Nanobody designs against an actinomycete winged helix-turn-helix regulator

The target is a winged helix-turn-helix transcriptional regulator from Actinomycetes, possibly a single domain of it.

Target sequence: MLFAGTAAVGPGERYEYQYGLETAHLLDVDWTAYAETLASLGNPVRLSILRAVLGGTETVAQLVEELGAGTAGQIYHHVNQLLAQGWLAAHARSRYRIPAPRVIPLLAILTAATGGN

Starting nanobody, numbered sequentially rather than by an antibody scheme: QVQLQESGGGTVQPGGSLKLSCSAAPERGIIINVMGWFRQAPGQEREFVAGIERIFGTRYYADSVKGRFTISRDNAMNAVYLQMNSVKAEDTAVYYCAAALLYVEPPVSELYDYWGQGTQVTVSS

Folding the sequences together gives this model.
């Protein structure tokens, strides 16, 4: 199995990633070890947060305003769940980004979820 | 609480090698998500050297050490190591281990929650 990608999200924002793993090796790993990392993506609010952050939004206050739903406490709860699984990282106090090495993997997961038709 | 203890510092000749270790002793139920190495030479600000994150194992390096230093960890994130190869005089500094409980960008020193006491590395002829 191999996936690779490049993405330009905005001016000067470029991401490159390549990762390969033999299918036989992948079938031999403990798949349950990845359950929490995948489950953290299985929420509409968290996916909306990731989409907004990918577009340049960095703070909970900005997320509350941009998403137009929920309280700061509710958004902060979701941000913490994404931080716990490495889909977000703090860039400065109270400012968040998707780690550069995680952008293409996130987009690849979403690409696979679209059904390929 | 997390206690960090560095070891492995000392004197090394230019071009030589040295391996630093940092052991972590987190209390039960505490998970460390990022560990990093920083250094501070006399009269200089503390600077990032290398970092590693728990979930994906991604390694981060300052440009000044890329290709010469390697960060690694044990599987439980109870220890991290800094292999220093091809050392130069400018690598002389006190080296600090740091740990963050949240997932943080490793070069940002202000985001780390716990720091070791430091270990001296001296590069001299």
């Amino acid at each position: 199995m191999l996936f690779a990608g490049t993405a330009a999200v905005g001016p000067g924002e470029r991401y490159e990633y390549q990762y390969g793993l033999e299918t036989a090796h992948l079938l031999d790993v403990d798949w349950t070890a990845y359950a929490e990392t995948l489950a953290s993506l299985g929420n509409p609010v968290r996916l909306s947060i990731l989409r907004a952050v990918l577009g340049g939004t960095e703070t909970v206050a900005q997320l509350v305003e941009e998403l137009g739903a929920g309280t700061a406490g509710q958004i902060y709860h979701h941000v913490n769940q994404l931080l716990a699984q490495g889909w977000l990282a703090a860039h400065a106090r109270s400012r968040y980004r998707i780690p550069a090495p995680r952008v293409i993997p996130l987009l690849a997961i979403l690409t696979a979820a679209t059904g390929g038709n | 609480q997390v206690q960090l203890q560095e070891s492995g510092g000392g004197t090394v000749q230019p071009g030589g090698s040295l391996k630093l270790s940092c052991s972590a002793a987190p209390e039960r139920g505490i998970i460390i998500n990022v560990m990093g190495w920083f250094r501070q030479a006399p009269g200089q600000e503390r600077e990032f050297v290398a970092g590693i994150e728990r979930i994906f194992g991604t390694r981060y390096y300052a440009d000044s050490v890329k290709g010469r230093f390697t960060i690694s960890r044990d599987n439980a994130m109870n220890a991290v190591y800094l292999q220093m190869n091809s050392v130069k005089a400018e690598d002389t500094a006190v080296y600090y281990c740091a740990a963050a409980l949240l997932y943080v960008e490793p070069p940002v020193s202000e985001l780390y929650d716990y720091w070791g006491q430091g270990t001296q590395v001296t590069v001299s002829s």

Every structure and outcome here is a computed prediction, and none is a laboratory measurement.

Design 1. F56M, in the binder's CDR2, improves the modelled interface. Phe56 lies against target Thr37, Gly86 and Arg102, whereas Met56 keeps Arg102 and reaches Tyr17 and Pro101 instead. In CDR3, binder Leu102 gains contact with target Ala84, and binder Tyr103 with target Gln85. A flexible nonpolar side chain may let both loops settle more closely in this background. This design becomes the baseline.

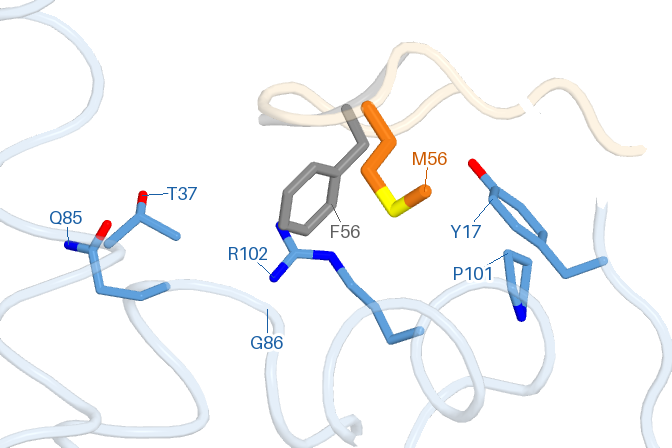
F56M near target Tyr17, Thr37, Pro101 and Arg102, with the old side chain gray, the new one orange and target residues blue. The close-ups each come from a single predicted structure, whose polar contacts are dashed; the text follows the consensus of the predictions, so the two can differ.

Design 2. With I55P and T58A together, the modelled interface deteriorates sharply. In the baseline, these CDR2 residues meet two target helices: Ile55 rests on Gln85 and Thr58 grazes Pro101. The variant has no reliable docking position. Proline restricts the backbone and alanine removes a hydroxyl, so either could disturb the loop. Both mutations are dropped.

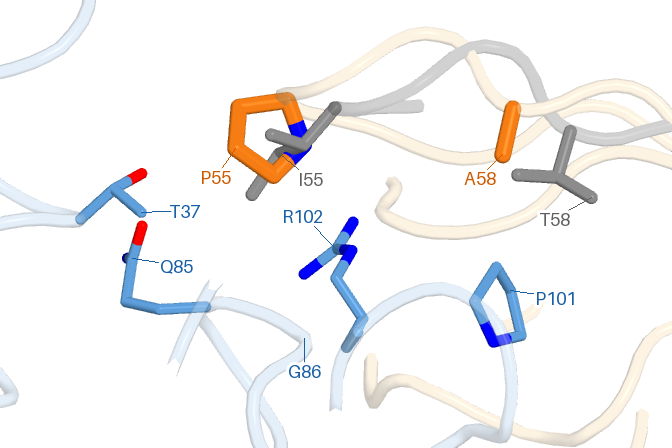
I55P and T58A, with target Gln85, Gly86, Pro101 and Arg102.

Design 3. S109A, in CDR3, is superior by the score. Neither Ser109 nor Ala109 makes a lasting contact with the target, so the contacts at this position do not explain the gain. Losing the hydroxyl might favor a loop shape that better presents the neighboring binder residues Glu110 and Leu111. Ala109 joins Met56 in the baseline.

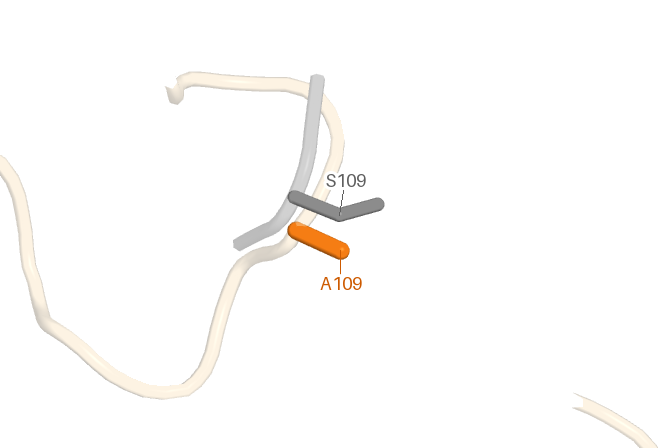
S109A, with no target residue close enough to draw.

Design 4. L111I is far inferior by the score. Leu111, in CDR3, covers target Ala90, His91 and Ala92 on a strand, plus Arg93 in the loop that follows. With Ile111, the complex cannot be placed with confidence. The two side chains are equal in size and similarly hydrophobic, which suggests that leucine's shape, branching farther from the backbone, matters here. Leu111 stays.

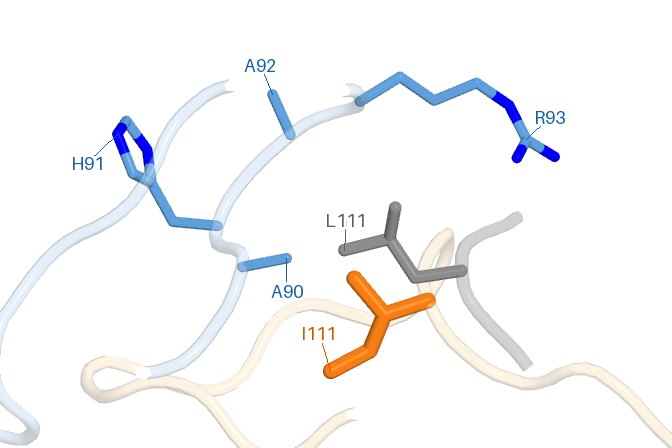
L111I laid onto the earlier design's pose, beside target Ala90, His91, Ala92 and Arg93.

Design 5. The modelled interface deteriorates greatly under I55G and M56I, leaving no dependable pose. In the current baseline, binder Ile55 contacts target Gln85 and binder Met56 contacts target Arg102. Glycine removes the first side chain and loosens the backbone, while isoleucine makes the second shorter and stiffer. Either could cost CDR2 its fit, and neither is kept.

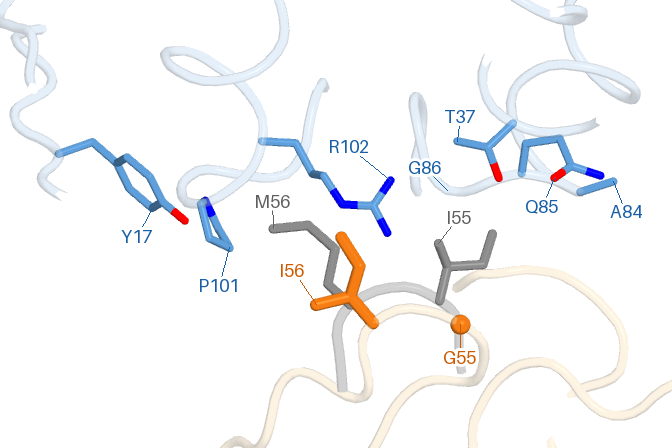
I55G and M56I, with target Thr37, Gln85, Gly86 and Arg102.

Design 6. Pairing M56I with L111I gives a design that is much inferior by the score. Binder Met56 lies on target Arg102 and binder Leu111 on the target's Ala90 to Arg93 stretch, but the double mutant has no trustworthy placement. L111I had this effect alone, so the result says little about isoleucine at position 56. The baseline stands.

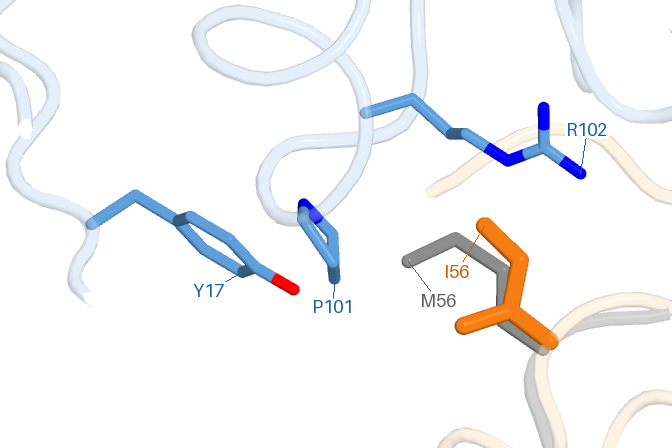
M56I laid onto the earlier design's pose, near target Tyr17, Pro101 and Arg102.

Design 7. I31T leaves the modelled interface essentially unchanged. This CDR1 position has no persistent target contact as either isoleucine or threonine. Swapping a nonpolar side chain for a smaller polar one plausibly matters little when neither engages the target. The baseline keeps Ile31.

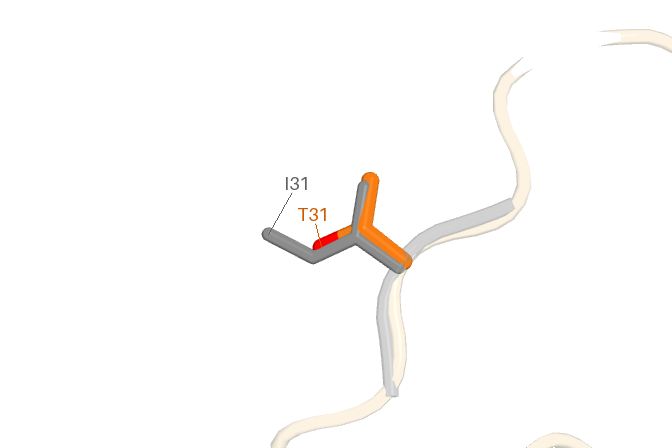
I31T, with no target residue near enough to be shown.

Design 8. After Y103V, the modelled interface deteriorates severely. Tyr103, in CDR3, forms backbone-to-backbone hydrogen bonds with target Leu83 and Ala90 and packs against Leu83, Gln85, Gly86 and Ala89, spanning a helix end, a loop and a strand. Val103 yields no credible pose. Valine has the same backbone groups, so the broad tyrosine side chain probably helps hold them in position. The mutation is discarded.

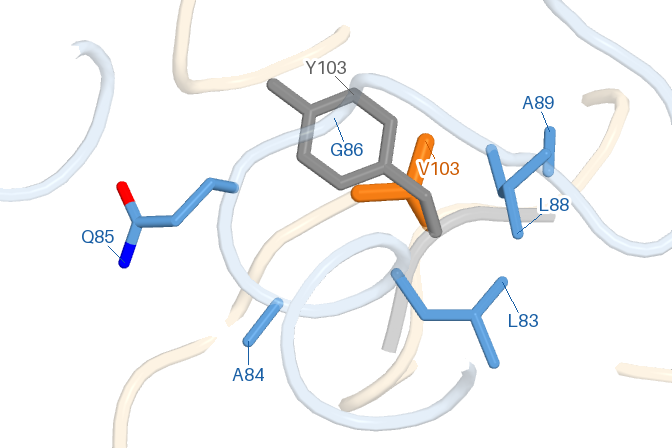
Y103V among target Leu83, Gln85, Gly86, Leu88 and Ala89.

Design 9. I55L with Y103L is markedly inferior by the score. The mutations replace binder Ile55, which sits on target Gln85, and binder Tyr103, which bridges the target from Leu83 to Ala90. No convincing complex emerges. The outcome fits the idea that an aliphatic side chain cannot stand in for the tyrosine, although the CDR2 change may also contribute. Neither is carried forward.

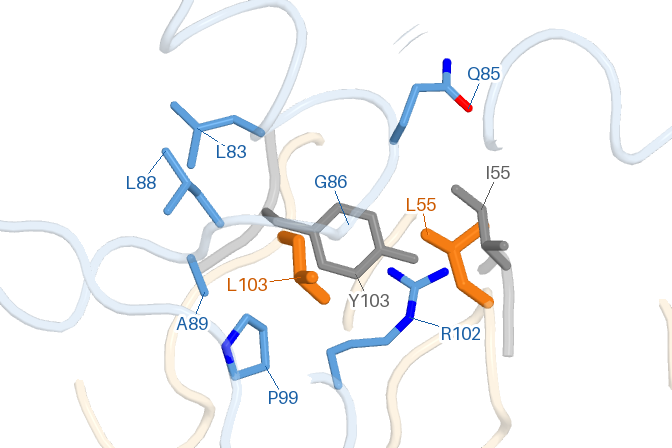
Y103L and I55L, with target Leu83, Gln85, Gly86 and Ala89.

Design 10. V104Y makes the modelled interface deteriorate steeply. Binder Val104 only brushes target Ala89 and Ala90, yet with Tyr104 the docking becomes uncertain. The position lies between binder Tyr103 and Glu105, which both hydrogen-bond to the backbone of target Ala90. A bulky ring may crowd that pairing or reshape the loop. Val104 is retained.

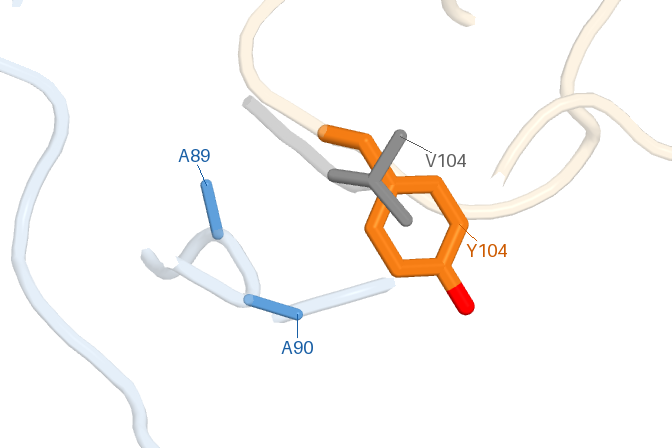
V104Y beside target Ala89 and Ala90.

Design 11. With M56W and P107G, the modelled interface improves. Binder Met56 touches only target Arg102, while Trp56 also covers Thr37 and Gly86. A wide, flat ring can lie along an arginine side chain and approach the exposed backbone at a glycine. Position 107, in CDR3, has no stable target contact as proline or glycine, but glycine may relax the loop, so the gain cannot be assigned to either mutation alone. Both enter the baseline.

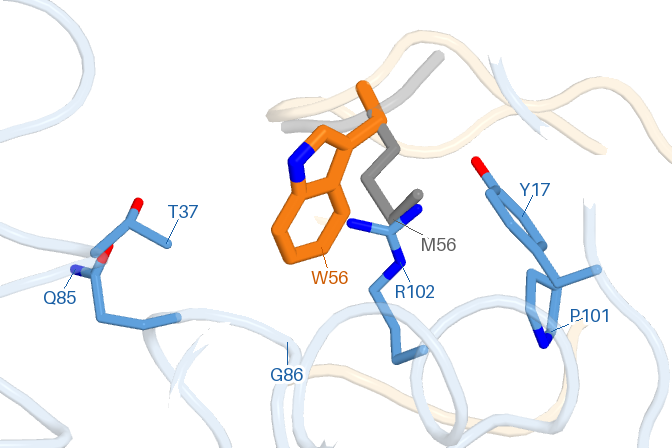
M56W near target Thr37, Gly86 and Arg102.

Design 12. W56Q is inferior by the score. Binder Gln56 still packs against target Arg102 and adds a hydrogen bond to it, but gives up the tryptophan's contacts with Thr37 and Gly86. One polar bond, which must compete with water, apparently does not repay the lost nonpolar coverage. Trp56 remains in the baseline.

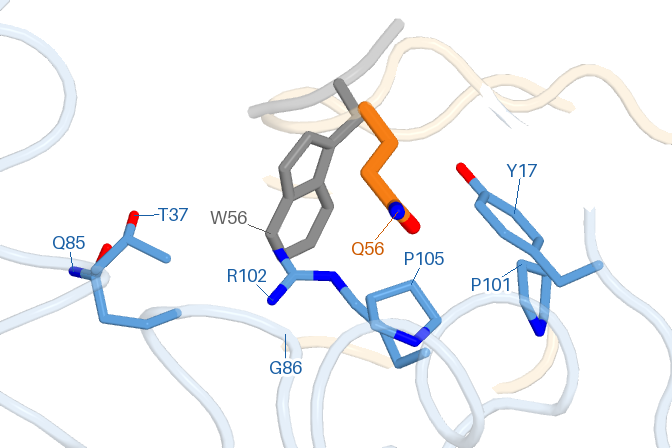
W56Q, with target Thr37, Gly86 and Arg102.

Design 13. N33Y, in CDR1, causes the modelled interface to deteriorate badly. Asn33 hydrogen-bonds to the backbone of target Ala84, whereas Tyr33 merely rests against that residue. Binder Leu102 also loses target Leu83 and Ala84, and binder Tyr103 loses its backbone bond to Leu83 while picking up target Pro99. The larger ring seems to push CDR3 off the helix end as well as removing a polar anchor. Asn33 is kept.

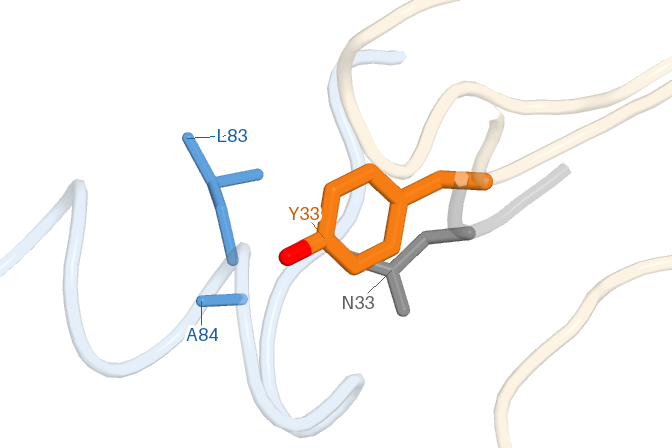
N33Y next to target Leu83 and Ala84.

Design 14. W56F combined with V104I is about level with the baseline by the score. Binder Phe56 meets the same target residues as tryptophan, namely Thr37, Gly86 and Arg102, and binder Ile104 skims target Ala89 and Ala90 as valine does. Both conservative changes appear tolerated together. Since methionine beat phenylalanine in design 1, the preference at position 56 may depend on the rest of the binder. The baseline is unchanged.

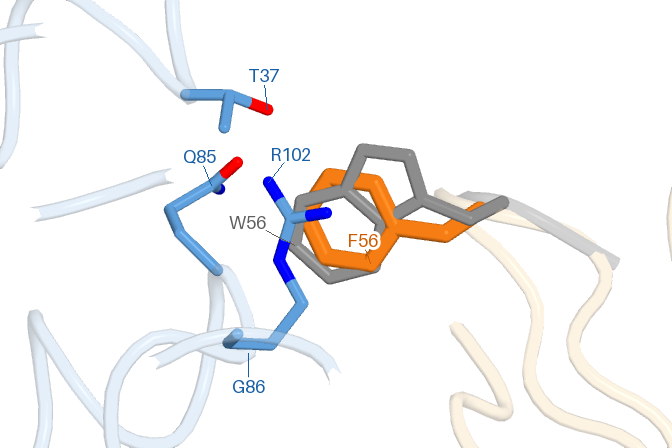
W56F, with target Thr37, Gln85, Gly86 and Arg102.

Design 15. Under L102S and L111V, both in CDR3, the modelled interface deteriorates. Leu102 packs on target Leu83 and Ala84, but Ser102 hardly reaches Leu83. Val111 retains only Ala92 of the target stretch that leucine covers. Binder Ile55 gains target Tyr34, evidently without making up the difference. Both smaller side chains shed packing, so their shares of the loss are unclear, as is why a pose survives here but not with Ile111. Both leucines stay.

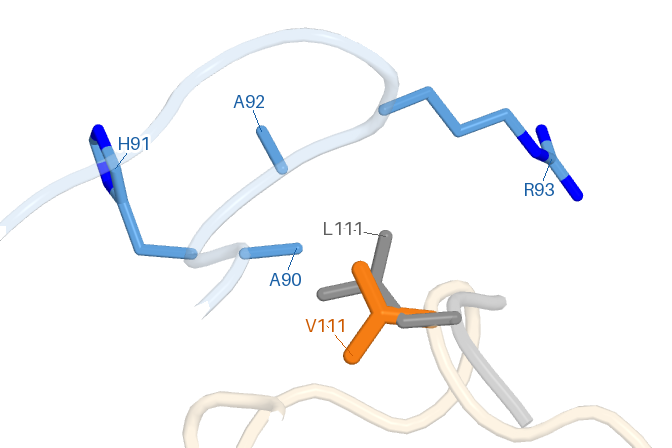
L111V beside target Ala90, His91, Ala92 and Arg93.

Design 16. L111F is far inferior by the score. The baseline's Leu111 fits along target Ala90 to Arg93, while Phe111 leaves the binding position unresolved. Taken with the isoleucine and valine variants, this suggests that the site needs leucine's particular reach and shape, and that hydrophobicity alone is not enough. The mutation is set aside.

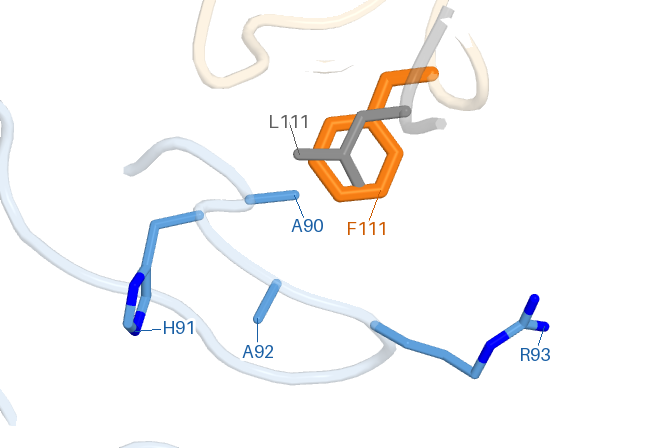
L111F against target Ala90, His91, Ala92 and Arg93.

Design 17. With W56D and E105I, the modelled interface deteriorates drastically, and no reliable pose is found. Aspartate replaces the binder ring that covers target Thr37, Gly86 and Arg102 with a short charged group, which could in principle pair with the arginine but offers little packing. Isoleucine replaces CDR3 Glu105, which bonds backbone to backbone with target Ala90 and lies against His91. Either change could be responsible, and neither is adopted.

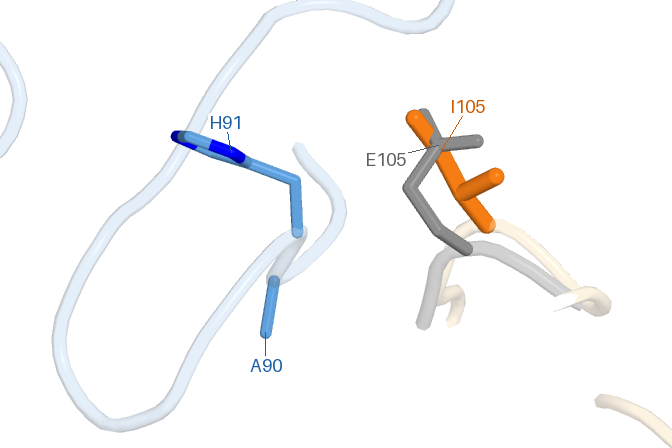
E105I laid onto the earlier design's pose, next to target Ala90 and His91.

The best design overall is design 11, which differs from the start by F56W, P107G and S109A. It is far superior to the starting nanobody by the score, and its interface is predicted with confidence.

Final sequence: QVQLQESGGGTVQPGGSLKLSCSAAPERGIIINVMGWFRQAPGQEREFVAGIERIWGTRYYADSVKGRFTISRDNAMNAVYLQMNSVKAEDTAVYYCAAALLYVEPGVAELYDYWGQGTQVTVSS

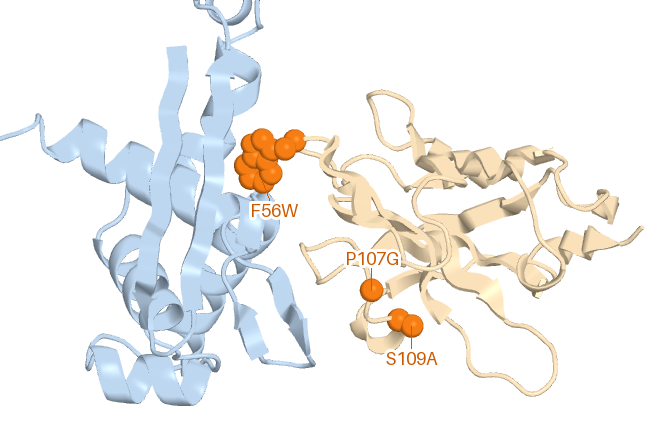
The whole final complex, with the target pale blue, the binder pale orange and the side chains that differ from the start as orange spheres.

The predictions favor a binder whose CDR3 follows the target from the helix end at Leu83 along the strand to Arg93. Binder Tyr103 and Glu105 pair with the target's backbone, and binder Glu110 hydrogen-bonds to target Arg93. Position 103 appears to need its broad aromatic side chain, and position 111 prefers leucine to every alternative tried. At target Ala84, the models favor the small hydrogen-bonding amide of binder Asn33, with binder Leu102 packed nearby.

In CDR2, they favor a sizeable, largely nonpolar residue at position 56 against target Arg102, with tryptophan also covering Thr37 and Gly86 and phenylalanine comparable in one later background. Binder Ile55 on target Gln85 is worth keeping, although it was only changed alongside other residues. Away from direct contact, Ala109 helps for unclear reasons, and Gly107 is supported only together with Trp56.

The predictions argue against tyrosine at binder position 33 or 104, a small aliphatic residue at 103, shrinking both CDR3 leucines, and trading the packing at 56 for a single polar contact.